A minibinder against a NADAR family protein

The binder covers a mixed surface of helices and loops on its target, a NADAR family protein from an Alphaproteobacteria bacterium. A helical stretch bearing methionine, leucine and histidine side chains lies beside a patch formed by residues nearer the N-terminus, with a loop from later in the chain at one edge. All structures here are predicted, and every effect on binding is a computed judgement of the modelled interface rather than a measurement.

Target sequence: MTEIIPPIEIADDRPINFIETIWHYLSPFSAHQIDIWGESFATVEHAYHWARYNPGPERDAVKAAKSPMECLHLSHIFKKREGVLNPVFDKDAVMEELFRAKLVQHPHVAEILKLTANRGLVKVIGVDPYWGTGPDGAGENRMGKLWLKLREELK

Starting binder, 66 residues: MEEEIKKRLKILEELAKEAVKRGDKEEAEKAWQLAIEIYDLAEKNGLEYVVMSDLSKIVAKLMKLL

Structure prediction before any mutation:
């Protein structure tokens, strides 16, 4: 496991891209097991995509993925199939519930979140304008905003 | 091991670039499988932080095609 590097005491007001470096612990991809809904998931990514699907082989397969990268791949394929998506799946509510579980179950992630101080938090990814900055940088960055909300709650 | 992972990333980058250029979904699927392998190798060696920015950019291009 990479050692947590405390922030250098310099005036760095730039937004943190939390898919990089030490800040990766804030990513749904980080290897932090999440126990929720009576299930155990290898990462937030696995749990999120599991919740996206109705009970069935697609849901079972995303949970069983060997890595969050494989989980993402499977989910990208499966979401195009008819009748497999949970019709009441709420992206924001599910992600918030998972991030809250992550903070409770992994207190060092809460410490990493505190180390971000008052800097902006962004998920810089070229394709996802909902959770991240999207292809033109004008995406909603809802994942970063969710972390900002949770950071304020820790204060 | 970091050098080996970077070599594989370079191969993946070229494979993904050609798949997207040609609109070839079969090649894009092969590229995504390679991305999975690179992630798995990096994670086993504690190097996922080295590869994630590059991998997410590459996978984003593949997702647009697939």
């Amino acid at each position: 496991m990479t050692e947590i590097i405390p922030p250098i005491e310099i005036a760095d007001d730039r937004p943190i891209n939390f898919i990089e470096t030490i800040w990766h612990y804030l990513s749904p991809f980080s290897a932090h097991q999440i126990d929720i809904w009576g299930e155990s998931f290898a990462t937030v990514e696995h749990a999120y995509h599991w919740a996206r699907y109705n009970p069935g082989p697609e849901r079972d397969a995303v949970k069983a993925a060997k890595s969050p990268m494989e989980c993402l791949h499977l989910s990208h394929i499966f979401k195009k199939r008819e009748g497999v998506l949970n019709p009441v799946f709420d992206k924001d509510a599910v992600m918030e519930e998972l991030f809250r579980a992550k903070l409770v179950q992994h207190p060092h992630v809460a410490e990493i979140l505190k180390l971000t101080a008052n800097r902006g938090l962004v998920k810089v990814i070229g394709v996802d304008p909902y959770w991240g900055t999207g292809p033109d940088g004008a995406g909603e960055n809802r994942m970063g905003k969710l972390w900002l909300k949770l950071r304020e709650e820790l204060k | 091991m970091e050098e080996e992972i970077k070599k594989r990333l370079k191969i993946l980058e070229e494979l993904a670039k050609e798949a997207v250029k040609r609109g070839d979904k079969e090649e894009a699927e092969k590229a995504w499988q390679l991305a999975i392998e690179i992630y798995d190798l990096a994670e086993k060696n504690g190097l996922e932080y080295v590869v994630m920015s590059d991998l997410s950019k590459i996978v984003a291009k593949l997702m647009k095609l697939l």

The binder meets this surface with its second and third helices and its last residue. Each variant is built on the best design so far, the incumbent, and compared with it. Substitutions always refer to the binder.

1. A60V with L66W is predicted to be tolerated. In helix 3, Val60 rests against the target's Val127, as alanine does. At the C-terminus, Trp66 keeps the backbone hydrogen bond to the target's Lys80 and adds packing against His73, His76 and Ile77. The binder's Ser53 gains a hydrogen bond to the target's Glu20, but Trp32 loses touch with His76. The new contacts bring no net gain, and the starting design remains the incumbent.

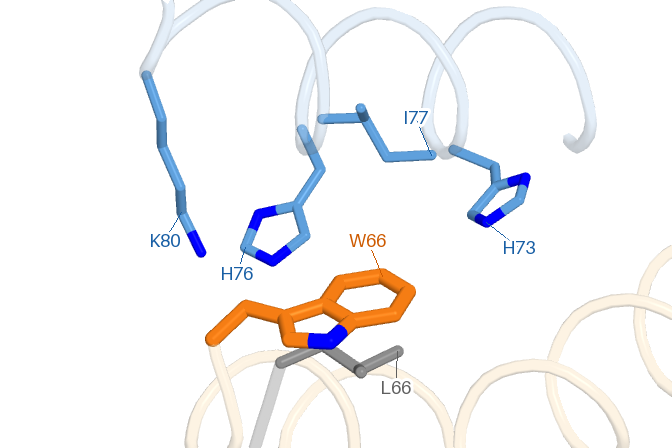
L66W beside the target's His73, His76, Ile77 and Lys80, with the old side chain in gray, the new one in orange and target residues in blue. Dashes in these pictures mark polar contacts in a single prediction; a bond that most other predictions lack is treated as absent in the text.

2. Y39W and A60V together leave the prediction about level. Tyr39, in helix 2, lies against the target's Phe29, Ser67, Pro68 and Met69, a largely nonpolar site suited to an aromatic ring. Tryptophan keeps these partners except Ser67, while Val60 reaches the target's Ile125 as well as Val127. The site seems to accept a larger ring without rewarding it, and neither substitution is kept.

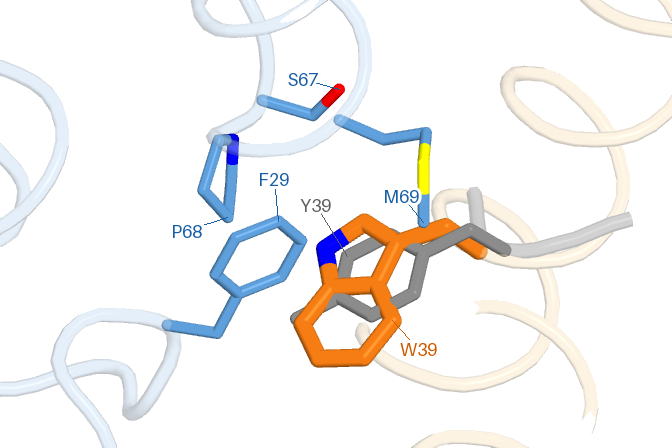
Y39W with the target's Phe29, Ser67, Pro68 and Met69.

3. For Y39F with Y49D, the predicted effect is neutral. Phe39 has the same packing partners as tyrosine, suggesting that the ring matters more than the hydroxyl. In helix 3, Asp49 still touches the target's Thr21 and His24 despite being smaller and charged, so an aromatic residue appears dispensable there. The binder's Ser53 settles against the target's Glu20, and Lys64 leaves Val127. The incumbent stands.

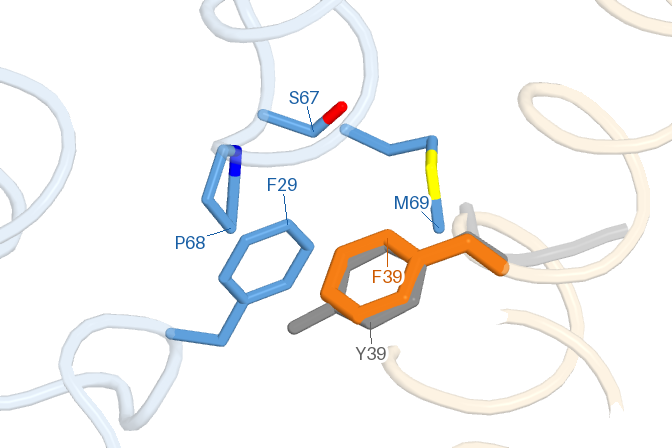
Y39F among the target's Phe29, Ser67, Pro68 and Met69.

4. The variant carrying S53E and A60H comes out ahead in the prediction. Both positions are in helix 3. Ser53 only grazes the target's Glu20, whereas the longer Glu53 packs against Ile19, although this puts its negative charge near that of Glu20. His60 offers the target's Val127 a ring in place of a methyl group. Better packing may outweigh the repulsion, but the two contributions cannot be separated. Both substitutions are carried forward in a new incumbent.

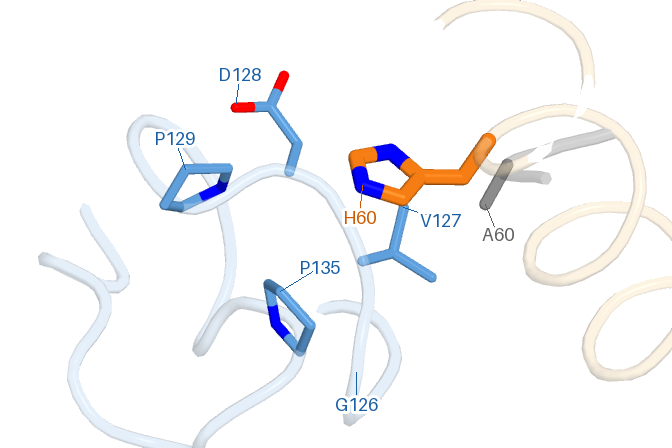
A60H beside the target loop holding Gly126, Val127, Asp128 and Pro129.

5. W32L with V59W is predicted to be severely damaging. In the incumbent, Trp32 of helix 2 spreads across the target's Leu72, His73 and His76, and Val59 of helix 3 touches Met69. The variant cannot be placed on the target with confidence, so its contacts are unknown. Leucine may cover too little of the target helix, tryptophan may crowd Met69, or both. The pair is discarded.

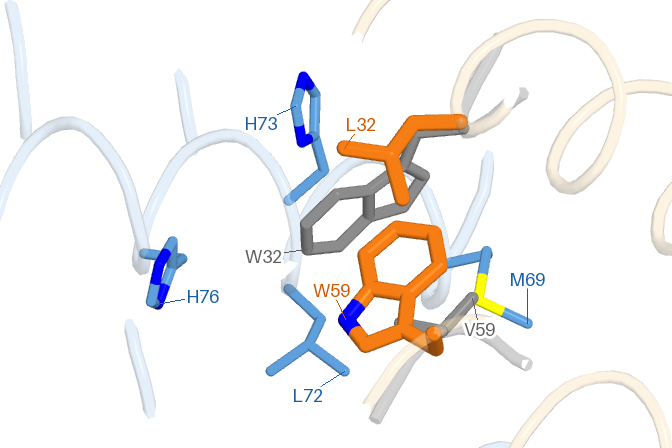
W32L and V59W near the target's Met69, Leu72, His73 and His76.

6. With M52F and M63T, both in helix 3, the binder is less likely to bind, by the model. Met52 touches the target's Phe29, and phenylalanine extends this to Ile19, Met69 and Ile125. Thr63 still meets the target's His76 but lacks the backbone hydrogen bond that Met63 makes to it. The binder's Trp32 trades His76 for Met69, and Tyr39 loses a hydrogen bond to the backbone of Phe29. These losses may outweigh the wider hydrophobic contact, and neither substitution is retained.

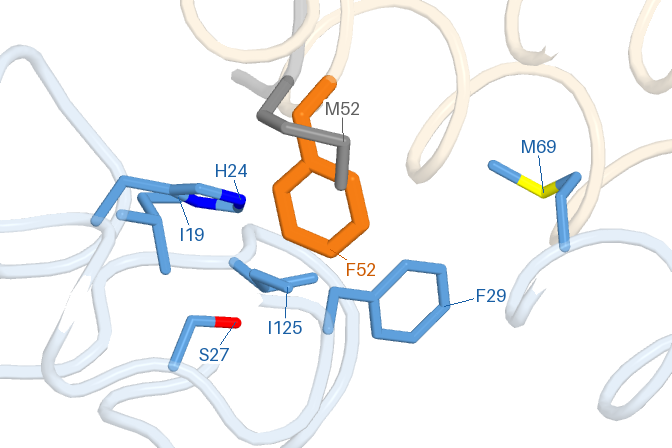
M52F with nearby target residues, including Ile19, Phe29, Met69 and Ile125.

7. E48R plus E53Q is predicted to be tolerated. Glu48, early in helix 3, packs against the target's His24, and arginine adds a hydrogen bond to that contact. Gln53 replaces the like-charge pairing with the target's Glu20 by a hydrogen bond, but no longer lies against Ile19. The bond from the binder's Tyr39 to the Phe29 backbone also disappears. Gains and losses plausibly cancel, leaving the incumbent in place.

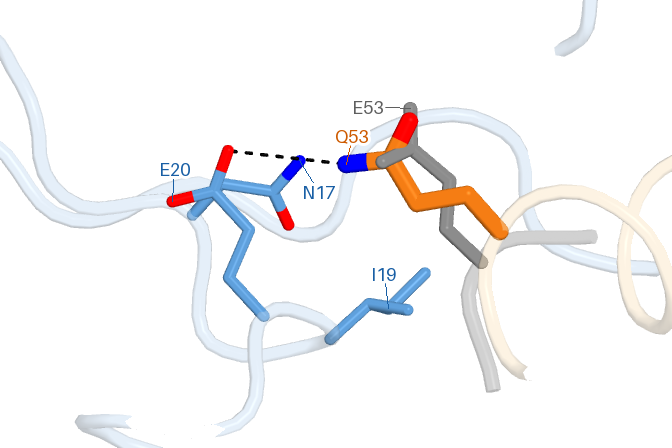
E53Q near the target's Asn17, Ile19 and Glu20.

8. The predicted effect of D40N with L55V is negative. Asn40, in helix 2, hydrogen-bonds to the target's Ser67 as aspartate does. Val55, in helix 3, still touches Met69, and the binder's Glu53 gains packing against Glu20. The contacts give no clear reason for the decline, though a neutral amide may accept a hydrogen bond less well than a carboxylate, and valine is shorter and less suited to a helix than leucine. Asp40 and Leu55 stay.

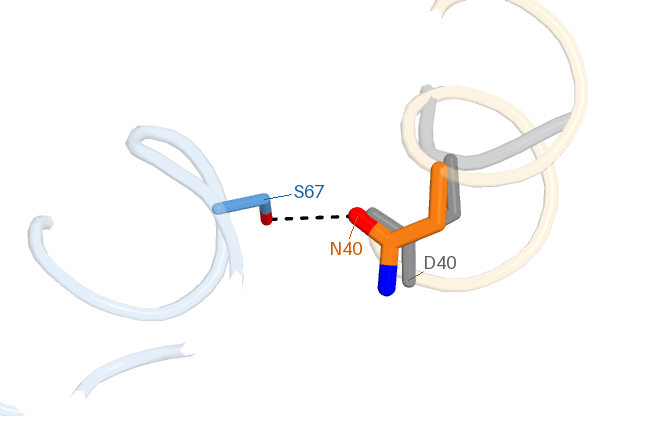
D40N next to the target's Ser67.

9. Combining K64M and L66F puts the binder far behind in the prediction. Position 64, at the end of helix 3, has no persistent target contact as either lysine or methionine. Phe66 keeps the backbone hydrogen bond to the target's Lys80 and adds nothing. The contacts do not explain so large a drop, and ring size alone is an unlikely cause, since tryptophan is tolerated at position 66 in variant 1. The variant is set aside.

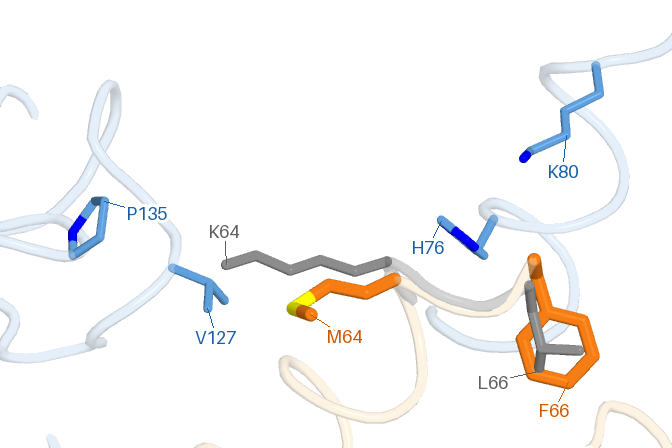
K64M and L66F with the target's His76, Lys80, Val127 and Pro135.

10. W32L paired with A35V has a strongly negative predicted effect, and no reliable binding pose emerges. The binder gives up the broad ring that covers the target's Leu72, His73 and His76. One turn along helix 2, a branched valine replaces Ala35, which only brushes Met69. Because variant 5 shares both W32L and this outcome, loss of the tryptophan is the likeliest cause, although it is never tested alone. The incumbent is unchanged.

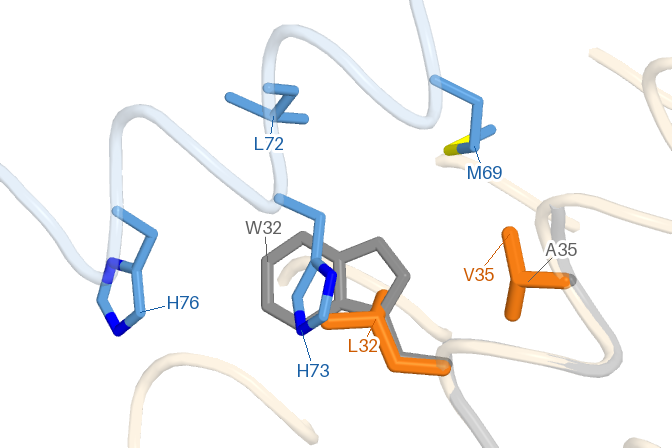
W32L and A35V, with the variant laid onto the earlier design's pose, beside the target's Met69, Leu72, His73 and His76.

11. A binder with E29Q and E53H is much less likely to bind, by the model. In the incumbent, Glu29 of helix 2 hydrogen-bonds to the target's His73, and Glu53 lies against Ile19. The variant has no dependable pose to inspect. Serine and glutamine are both accommodated at position 53, which casts some suspicion on losing the carboxylate facing His73, but a poor fit of His53 remains possible. Both glutamates are kept.

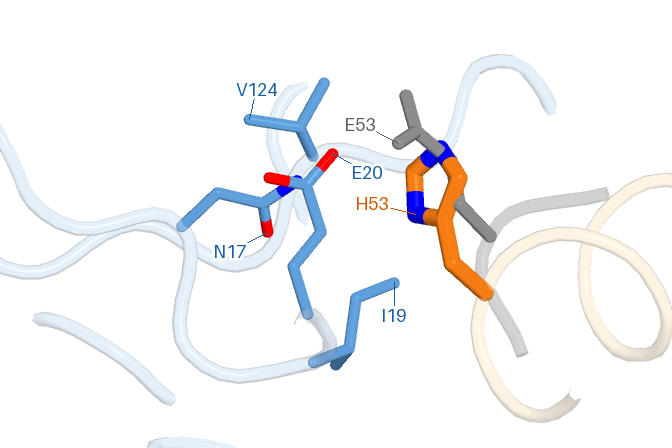
E53H near the target's Asn17, Ile19, Glu20 and Val124.

12. E43S with L66D is predicted to be advantageous. Glu43, in helix 2, scarcely reaches the target's Ala31, and serine makes no lasting contact. Leu66 holds the target's Lys80 only through a backbone hydrogen bond, whereas Asp66 packs against that lysine, forms a salt bridge with it and hydrogen-bonds to His76. The binder's Tyr39 and Met63 lose their hydrogen bonds to Phe29 and His76, respectively. An acid matched to a lysine and a histidine is the plausible source of the gain, and both substitutions enter the incumbent.

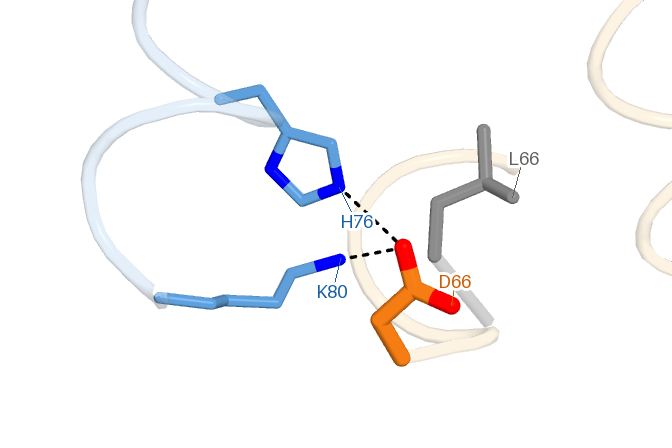
L66D with the target's His76 and Lys80, the old binder laid onto the new pose.

13. Introducing E2K and N45S makes no appreciable difference to the prediction. Position 2 in helix 1 and position 45 in helix 2 have no steady contact with the target before or after. That probably explains why even a charge reversal passes unnoticed. Neither is adopted.

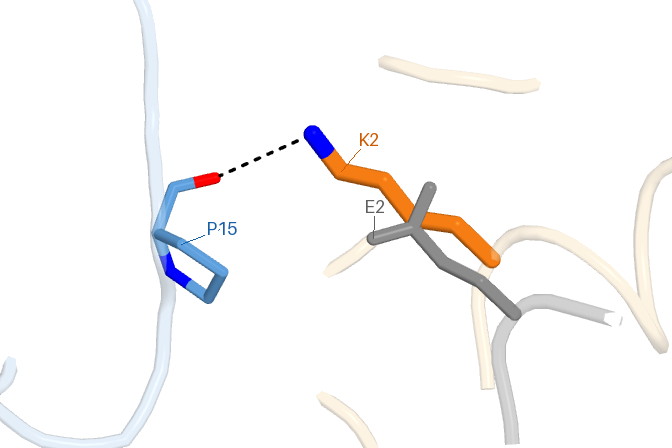
E2K with the target's Pro15.

14. E29F with D40T comes out behind in the prediction, and the binder adopts a different pose. The hydrogen bonds from Glu29 to the target's His73 and from Asp40 to Ser67 are gone. Phe29 of the binder instead lies against the target's Tyr25, His108, Glu111 and Ile112, while Thr40 touches Ile10. Together with variants 8 and 11, this suggests that the two acids help position helix 2, though neither is changed alone. The incumbent keeps both.

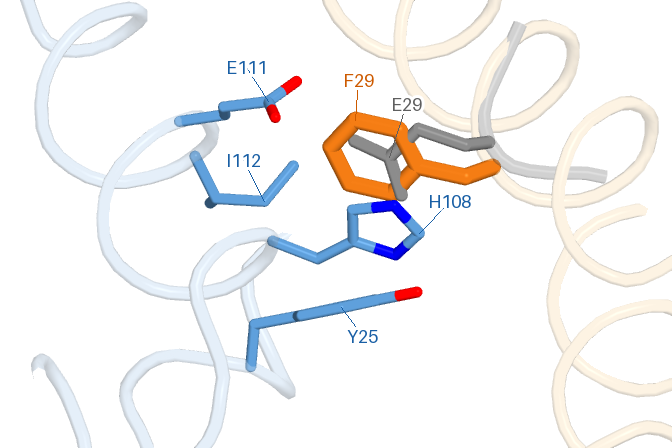
E29F with the target's Tyr25, His108, Glu111 and Ile112, the old binder laid onto the new pose.

15. Y39F together with D66L is predicted to be damaging. Phe39 again preserves packing against the target's Phe29, Ser67, Pro68 and Met69. Returning to Leu66 removes the salt bridge to Lys80 and the hydrogen bond to His76, leaving a backbone bond to Lys80, while the binder's Met63 regains its backbone bond to His76. Since Y39F is tolerated in variant 3, the result points toward the loss of Asp66. The variant is dropped.

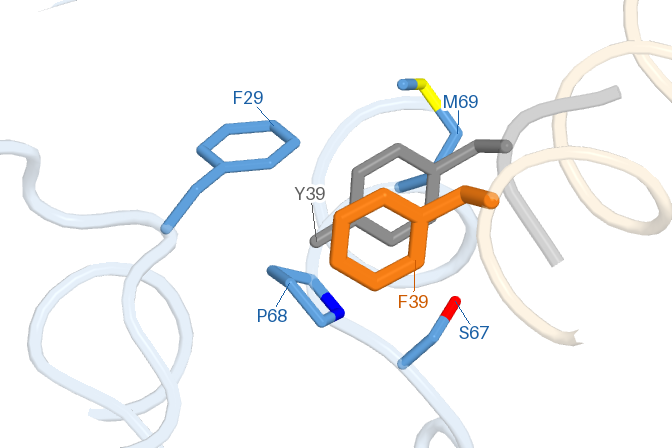
Y39F against the target's Phe29, Ser67, Pro68 and Met69.

16. For L47M with D54N, the predicted effect is positive. Both positions are in helix 3, and neither holds a steady target contact before or after, so direct contacts do not explain the gain. A subtle change in the binder's own packing or its reduced negative charge could contribute. Both substitutions are kept.

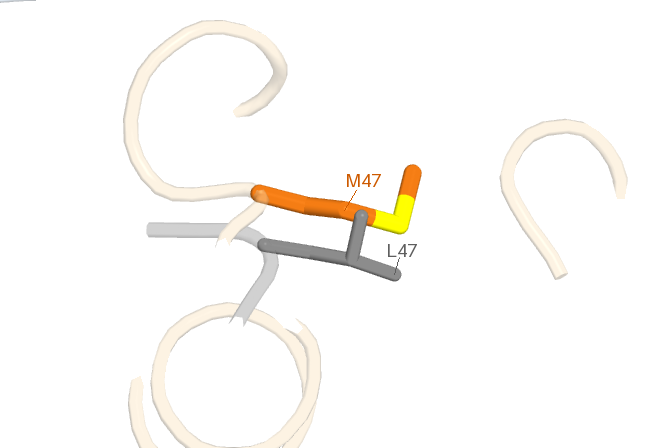
L47M, with no target residue close enough to be drawn.

Variant 16 is the best design overall, combining E43S, L47M, S53E, D54N, A60H and L66D. It comes out far ahead of the starting design in the prediction, with a confidently modelled interface.

Final sequence: MEEEIKKRLKILEELAKEAVKRGDKEEAEKAWQLAIEIYDLASKNGMEYVVMENLSKIVHKLMKLD

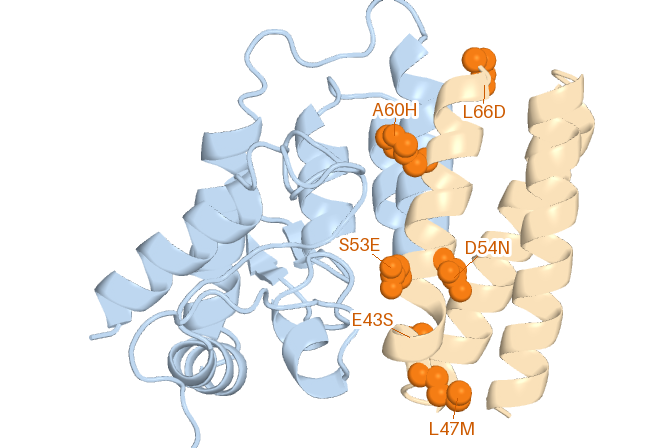
The whole final complex, with the target in pale blue, the binder in pale orange and side chains that differ from the start as orange spheres.

Against this target, the predictions favor a hydrophobic centre with acidic residues around it. The centre comprises the binder's Trp32 against the target's Leu72 and His73, Ile36 against Met69, Glu70 and His73, and an aromatic residue at position 39 beside Phe29, Pro68 and Met69. Tyrosine, phenylalanine and tryptophan all appear acceptable at 39. From helix 3, Met52, Leu55 and Met63 cover the target's Phe29, Met69 and His76, respectively, while Lys57 and His60 meet Val127.

Among the acids, the predictions favor Glu29 facing the target's His73 and Asp66 pairing with Lys80. Asp40 is also worth retaining, although its bond to Ser67 is not among the final contacts. Positions 48 and 49 appear more permissive. The changes to avoid are shrinking Trp32, replacing those acids with neutral residues, and adding hydrophobic bulk merely to gain contacts. Because the substitutions all come in pairs, these preferences for individual positions remain inferences.